Mutating a minibinder against a sponge lev-9-like protein

The target is protein lev-9-like isoform X1 from Dysidea avara, possibly just one domain of it.

Target sequence: MPSKPPPCKPITCRPFEPIANGRIEVTGLMYASVAHFTCDPGYYITGSAVRSCDTDGEWNGIEGVCKQLCDERQNIPNAVVTIKP

Starting binder sequence: SPDEREARRLLREIERIYERMARELRRKGRKRDARMARFVFEQYKRLIERAMKRSPREALELARRYKFEMELLYERFLGNQ

Folding the sequences together gives this model.
Amino acid sequence: MPSKPPPCKPITCRPFEPIANGRIEVTGLMYASVAHFTCDPGYYITGSAVRSCDTDGEWNGIEGVCKQLCDERQNIPNAVVTIKP
Amino acid sequence: SPDEREARRLLREIERIYERMARELRRKGRKRDARMARFVFEQYKRLIERAMKRSPREALELARRYKFEMELLYERFLGNQ
Repeated sequence: MPSKPPPCKPITCRPFEPIANGRIEVTGLMYASVAHFTCDPGYYITGSAVRSCDTDGEWNGIEGVCKQLCDERQNIPNAVVTIKP
Repeated sequence: SPDEREARRLLREIERIYERMARELRRKGRKRDARMARFVFEQYKRLIERAMKRSPREALELARRYKFEMELLYERFLGNQ
């Protein structure tokens, strides 16, 4: 809880480290800034795909990683082939 | 345009702040923090350049904001430890 009248200092959040097998697009580091997590093809995000810099100086949501999808060889033989020769 | 020239000038200032910060962080053995600073700079640059294509005025406003934010990051990493 804030206990004193604060100066008008902006609330900032700590920058992210680059994410392996993906990218993060951040609009800024100040309160209400947004971080968008996008994984490379073949990967999916295990935490929140969108996180915002909250009033406590922390990014909301759940930290995640880009995790590899299952081996697609299991599904390739059954790819839909509706094309005539 | 005057807005484009000023936005580009500010982007160069942002780059200088980043380069000074990264150099100091690496000198102190804080390579992870230097990598984070690089990531932030590259994001700000990309967003300013993207805005420049649509509106030099918007790019200027972003450059002003991001210079301020880069200065705050410098203080966060190196100002008070």

All structures and binding effects described here are predicted by a computer model, and none is measured in a laboratory.

Q: Does L73Y make the starting binder, our first baseline, bind the target more weakly?

A: No, predicted binding is about the same, and the baseline stays. On the binder's third helix, tyrosine covers target P15 and L29 as leucine does, suggesting room for a ring here.

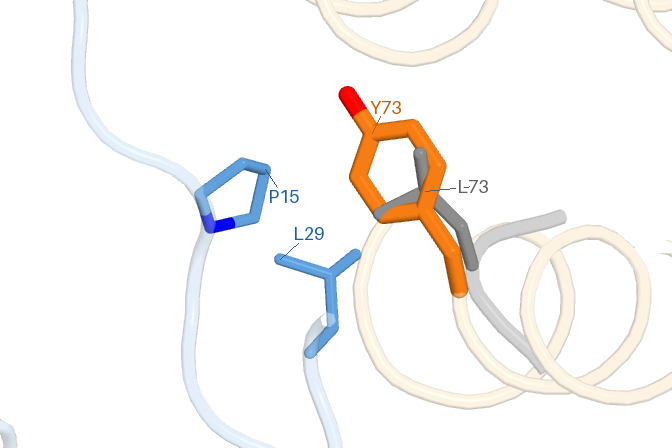
L73Y beside target P15 and L29, with the old side chain gray, the new one orange and target residues blue. The close-ups each come from a single predicted structure, whose polar contacts are dashed; the text goes by what most predictions agree on, which may be fewer bonds.

Q: Could you tell me whether V40A weakens binding?

A: It strengthens predicted binding, in fact, and this candidate becomes the baseline. Alanine, on the binder's second helix, keeps valine's contact with target P15 but gives up L29. The smaller side chain may let its neighbors settle closer: binder F39 now reaches target P15 and V26, and binder R35 forms a salt bridge with target E17.

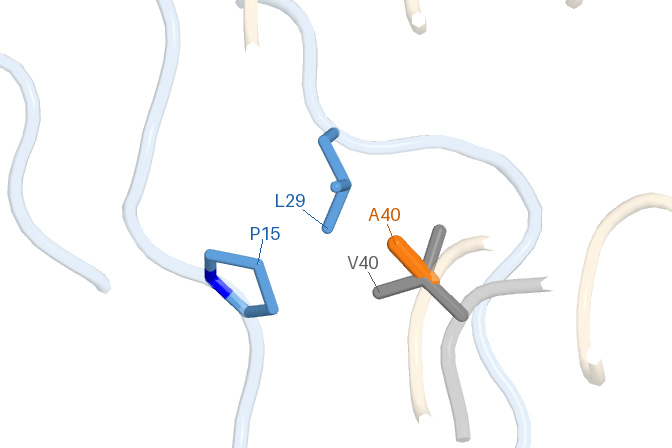
V40A with target P15 and L29.

Q: What happens to binding when the binder carries L73M?

A: Predicted binding deteriorates, so leucine stays. Either side chain touches target P15, while binder F39 shifts from target P15 and V26 toward E17 and P18. Methionine's flexibility may be a cost, but the contacts offer no clear explanation.

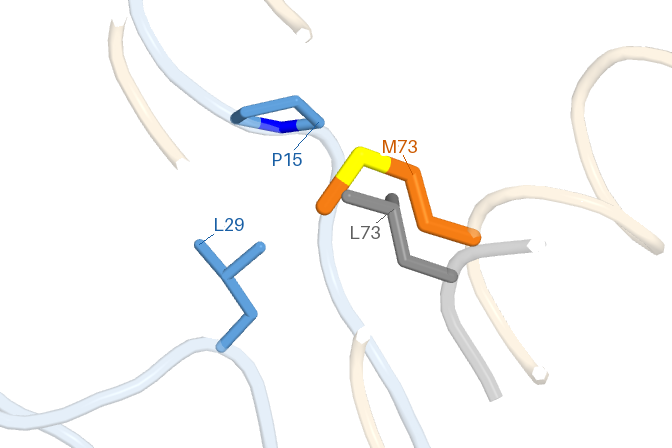
L73M with target P15 and L29.

Q: Give me a call on E69D+L73K: keep, cut, or indifferent?

A: Cut; predicted binding worsens greatly, and the binder cannot be placed reliably. In the baseline, its E69 lies against target G28 and M30 and hydrogen-bonds to the backbone of L29. Aspartate may be too short for that bond, and lysine brings charge beside nonpolar target P15. Either could be responsible.

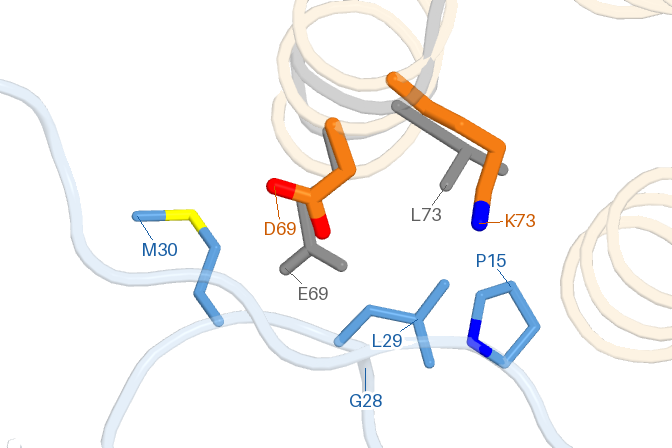
E69D+L73K overlaid on the baseline's pose, with target P15, G28, L29 and M30.

Q: Does Y44V+R65H make this a weaker binder?

A: Yes, far weaker in the prediction, with no dependable bound arrangement. In the baseline, binder Y44 rests on target L29 and binder R65 hydrogen-bonds to the backbone of target T27. Both replacements are shorter and may fail to reach.

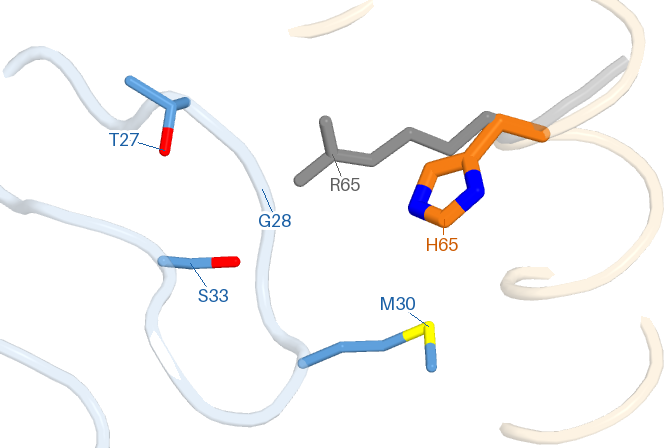
R65H overlaid on the baseline's pose, with target T27, G28, M30 and S33.

Q: I was wondering whether L73E+E75I weakens binding.

A: Yes, predicted binding falls sharply, and the docking becomes uncertain. Binder E75 has no lasting target contact, so suspicion falls on the charge replacing leucine against target P15, though this pair cannot establish that.

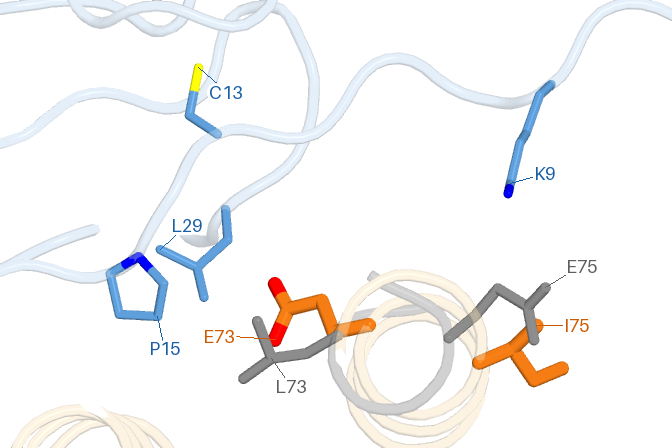
L73E+E75I overlaid on the baseline's pose, with target K9, C13, P15 and L29.

Q: What happens when the binder carries F68G+E75T?

A: Binding is expected to deteriorate badly. Glycine removes the ring that covers target P10 and M30, and may also loosen the third helix. Binder position 75 makes no stable contact before or after, so the missing ring is the likelier cause.

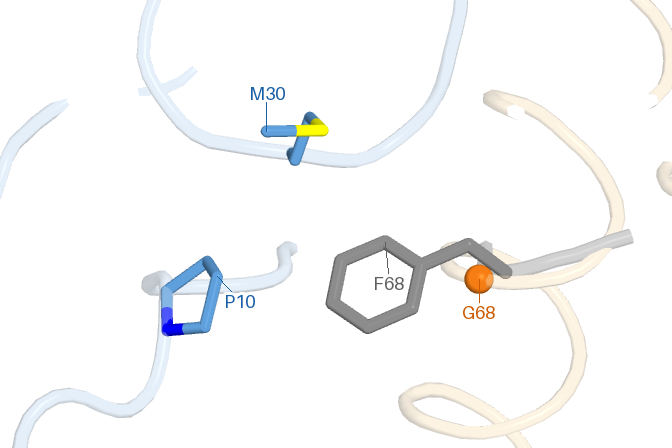
F68G with target P10 and M30.

Q: Your call on Q43M+R65S: keep, cut, or indifferent?

A: Cut; modelled binding is much worse, without a trustworthy pose. Binder Q43 hydrogen-bonds to the target backbone at I24 and V26, which methionine cannot reproduce. Serine is probably too short to replace arginine's bond to target T27. The two effects cannot be separated here.

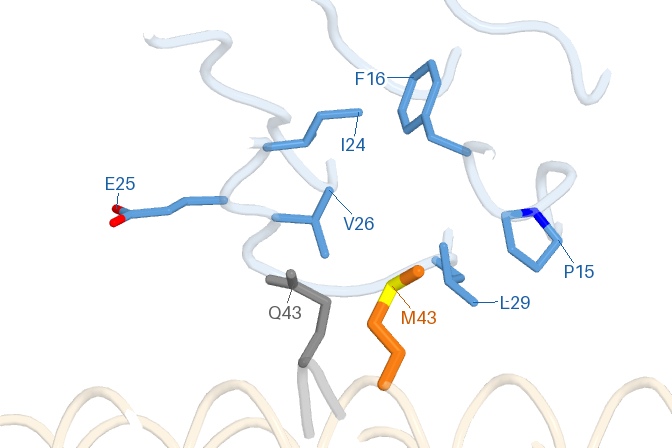
Q43M with target P15, F16, I24, E25, V26 and L29.

Q: Does R35D weaken the binder's hold?

A: Yes, the predicted hold is weaker. The second helix loses arginine's salt bridge to target E17, and aspartate, with the same charge as that glutamate, finds no steady partner. Binder Q43 also loses its bond to the backbone of target V26.

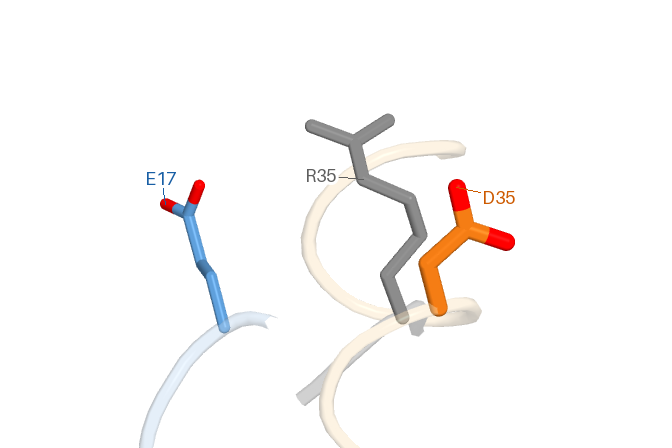
R35D with target E17.

Q: Might you tell me whether L47F+E75Y makes a weaker binder?

A: Yes, a much weaker one by prediction, with no settled position on the target. Binder L47 sits against target T27, where phenylalanine may be too bulky. An effect from tyrosine at the previously noncontacting binder position 75 cannot be excluded.

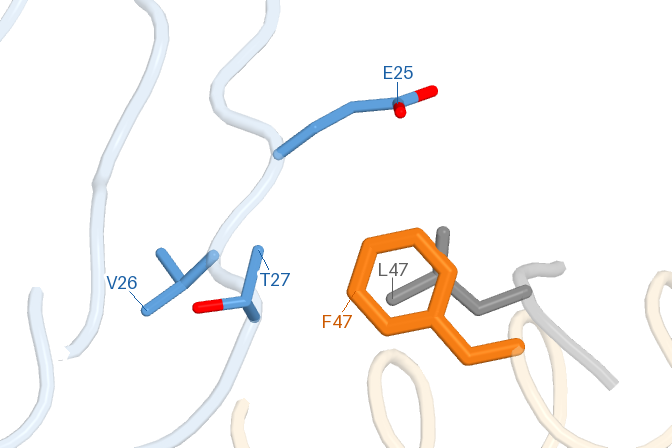
L47F with target E25, V26 and T27.

Q: What becomes of binding with R35Y+Q43M?

A: Computed binding deteriorates steeply, and no reliable complex emerges. Tyrosine lacks the charge that pairs with target E17, and methionine lacks the amide that bonds to target I24 and V26. Both losses plausibly contribute.

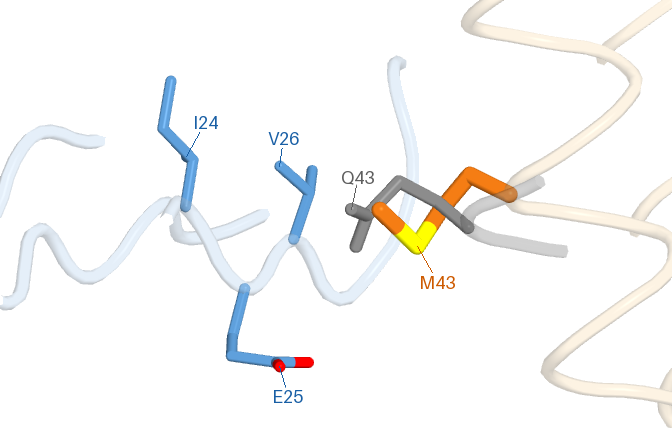
Q43M with target I24, E25 and V26.

Q: Keep, cut, or indifferent on F39K?

A: Cut; predicted binding worsens severely, leaving the pose unresolved. In the baseline, this second-helix phenylalanine lies on a hydrophobic patch formed by target P15, F16, I24 and V26. Lysine probably fits poorly because it trades a broad nonpolar face for a charge that prefers water.

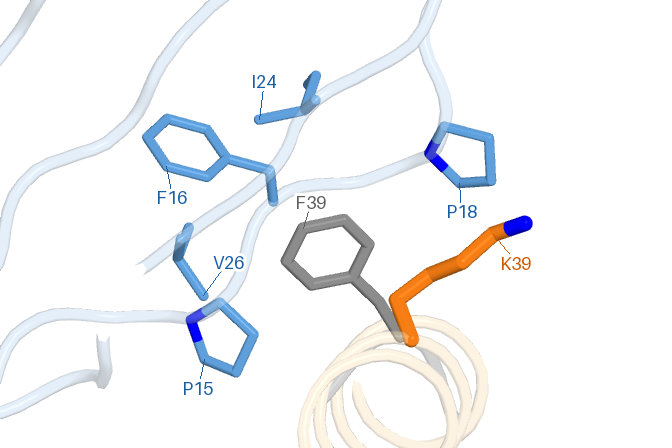
F39K overlaid on the baseline's pose, with target P15, F16, P18, I24 and V26.

Q: Does F39L+R65Q make this a weaker binder?

A: Yes, far weaker as modelled, and its placement is uncertain. Leucine stays hydrophobic but may cover too little of that same patch, while glutamine may miss arginine's bond to target T27. Neither mutation is tested alone.

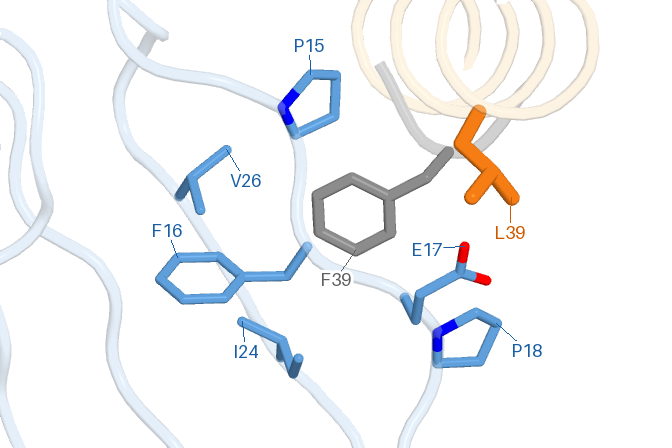
F39L with target P15, F16, E17, P18, I24 and V26.

Q: I was wondering if A34L+L47N weakens binding.

A: It is predicted to be stronger, in fact, and both mutations enter the baseline. At binder position 47, leucine's contact with target T27 gives way to an asparagine hydrogen bond with the backbone of V26. An amide may suit this exposed strand. Binder position 34 has no steady target contact either way, but could still contribute indirectly.

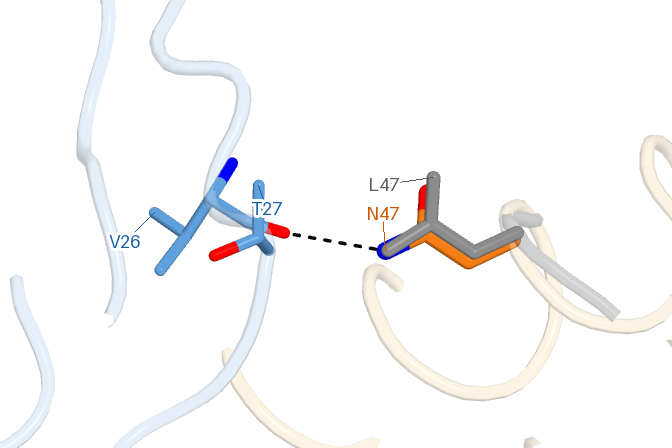
L47N with target V26 and T27.

Q: What happens to binding with R76D?

A: Predicted binding improves, and this candidate is the new baseline. The third-helix arginine hydrogen-bonds to target T12 but lies against the likewise positive target R14. Aspartate gives up that bond and forms a salt bridge with R14, probably turning repulsion into attraction.

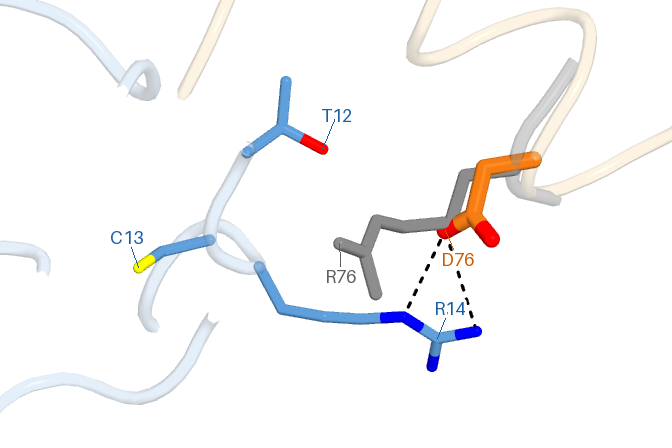
R76D with target T12, C13 and R14.

Q: Give me a call on L72E+F77L: keep, cut, or indifferent?

A: Cut; computed binding worsens. Binder position 72 exchanges contact with target P10 for a salt bridge to K9. At binder position 77, phenylalanine rests on target R14 and P15, whereas leucine only grazes R14. The new charge pair apparently fails to repay the lost packing.

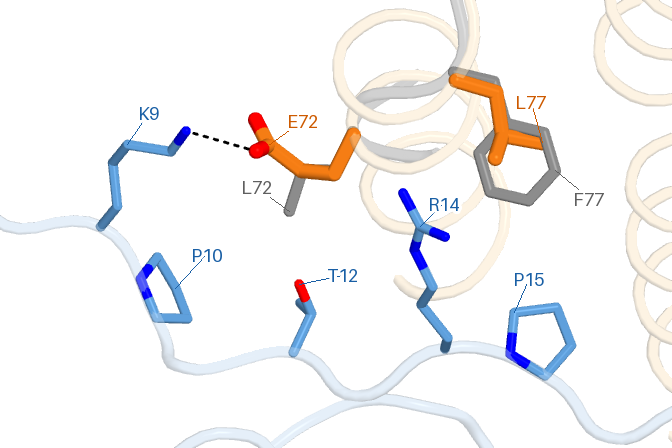
L72E+F77L with target K9, P10, T12, R14 and P15.

Q: Does F39M+Y66W weaken binding?

A: Yes, greatly, according to the prediction. Methionine keeps target I24 and picks up P18 but loses P15, F16 and V26. Tryptophan merely brushes target T27 and G28, without tyrosine's bond to the T27 backbone. Binder Y44 also leaves target L29. Either mutation could drive the decline.

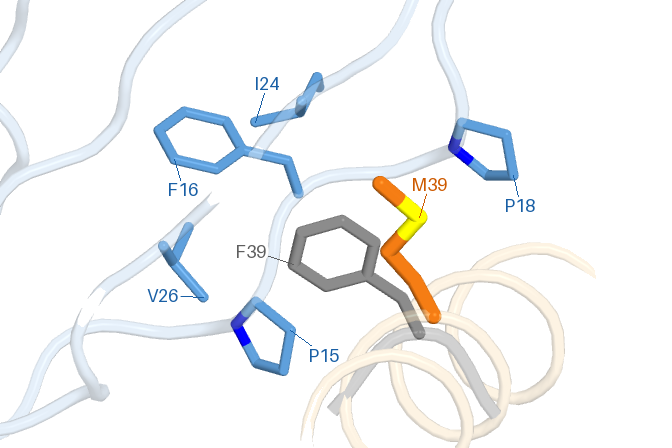
F39M with target P15, F16, P18, I24 and V26.

Q: Could you say whether F68Y makes a weaker binder?

A: Not weaker, just about equivalent in the model, so the baseline keeps phenylalanine. Both rings cover target P10 and M30, and the added hydroxyl seems to matter little.

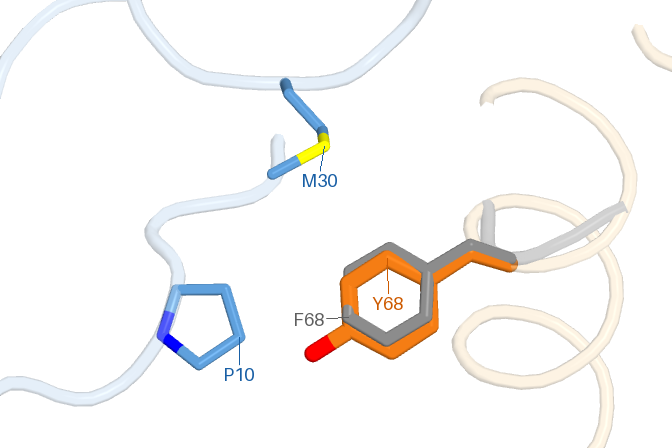
F68Y with target P10 and M30.

Q: What happens when the binder carries L73D?

A: Predicted binding deteriorates drastically, with no convincing pose, and leucine stays. Burying a charge against target P15 is probably costly. That fits the earlier lysine and glutamate candidates, and the milder results with uncharged methionine and tyrosine.

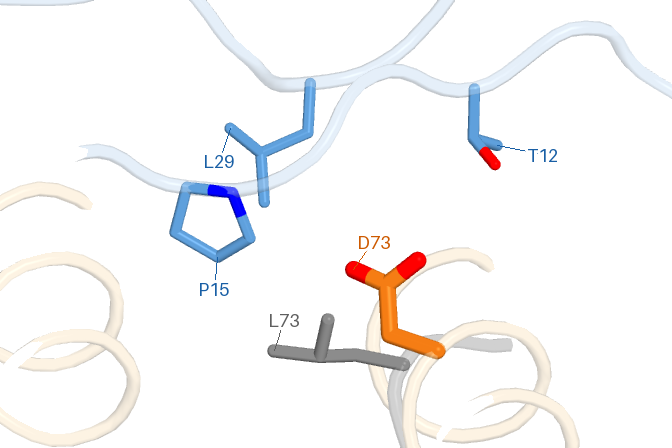
L73D overlaid on the baseline's pose, with target T12, P15 and L29.

The best design carries A34L+V40A+L47N+R76D and is predicted to bind far better than the starting binder, with a confidently modelled interface.

Final sequence: SPDEREARRLLREIERIYERMARELRRKGRKRDLRMARFAFEQYKRNIERAMKRSPREALELARRYKFEMELLYEDFLGNQ

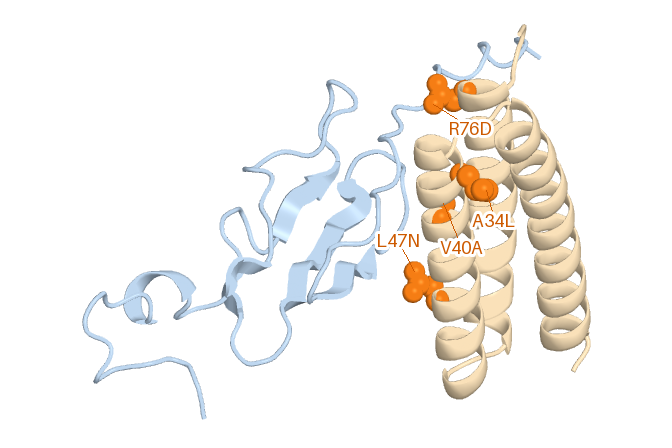
The final complex, with the target pale blue, the binder pale orange and side chains that differ from the start as orange spheres.

For this target, the predictions favor a nonpolar center on the binder: phenylalanine at 39 over target P15, F16, I24 and V26, a small alanine at 40, and leucine at 73 against target P15. Tyrosine at 73 is tolerated in the starting binder. They also favor an aromatic ring at binder position 68 over target P10 and M30 and, on evidence from a paired mutation, keeping binder L72 and F77.

Around that center, they favor hydrogen bonds to the target backbone from binder Q43, N47, R65, Y66 and E69, although each is changed only alongside another mutation. Charges do best when they complement the target, positive at binder 35 for target E17 and negative at binder 76 for target R14. The predictions argue against charge at binder 39 or 73, methionine at 73, shortening the side chains that reach the target backbone, and giving up nonpolar packing to gain a salt bridge.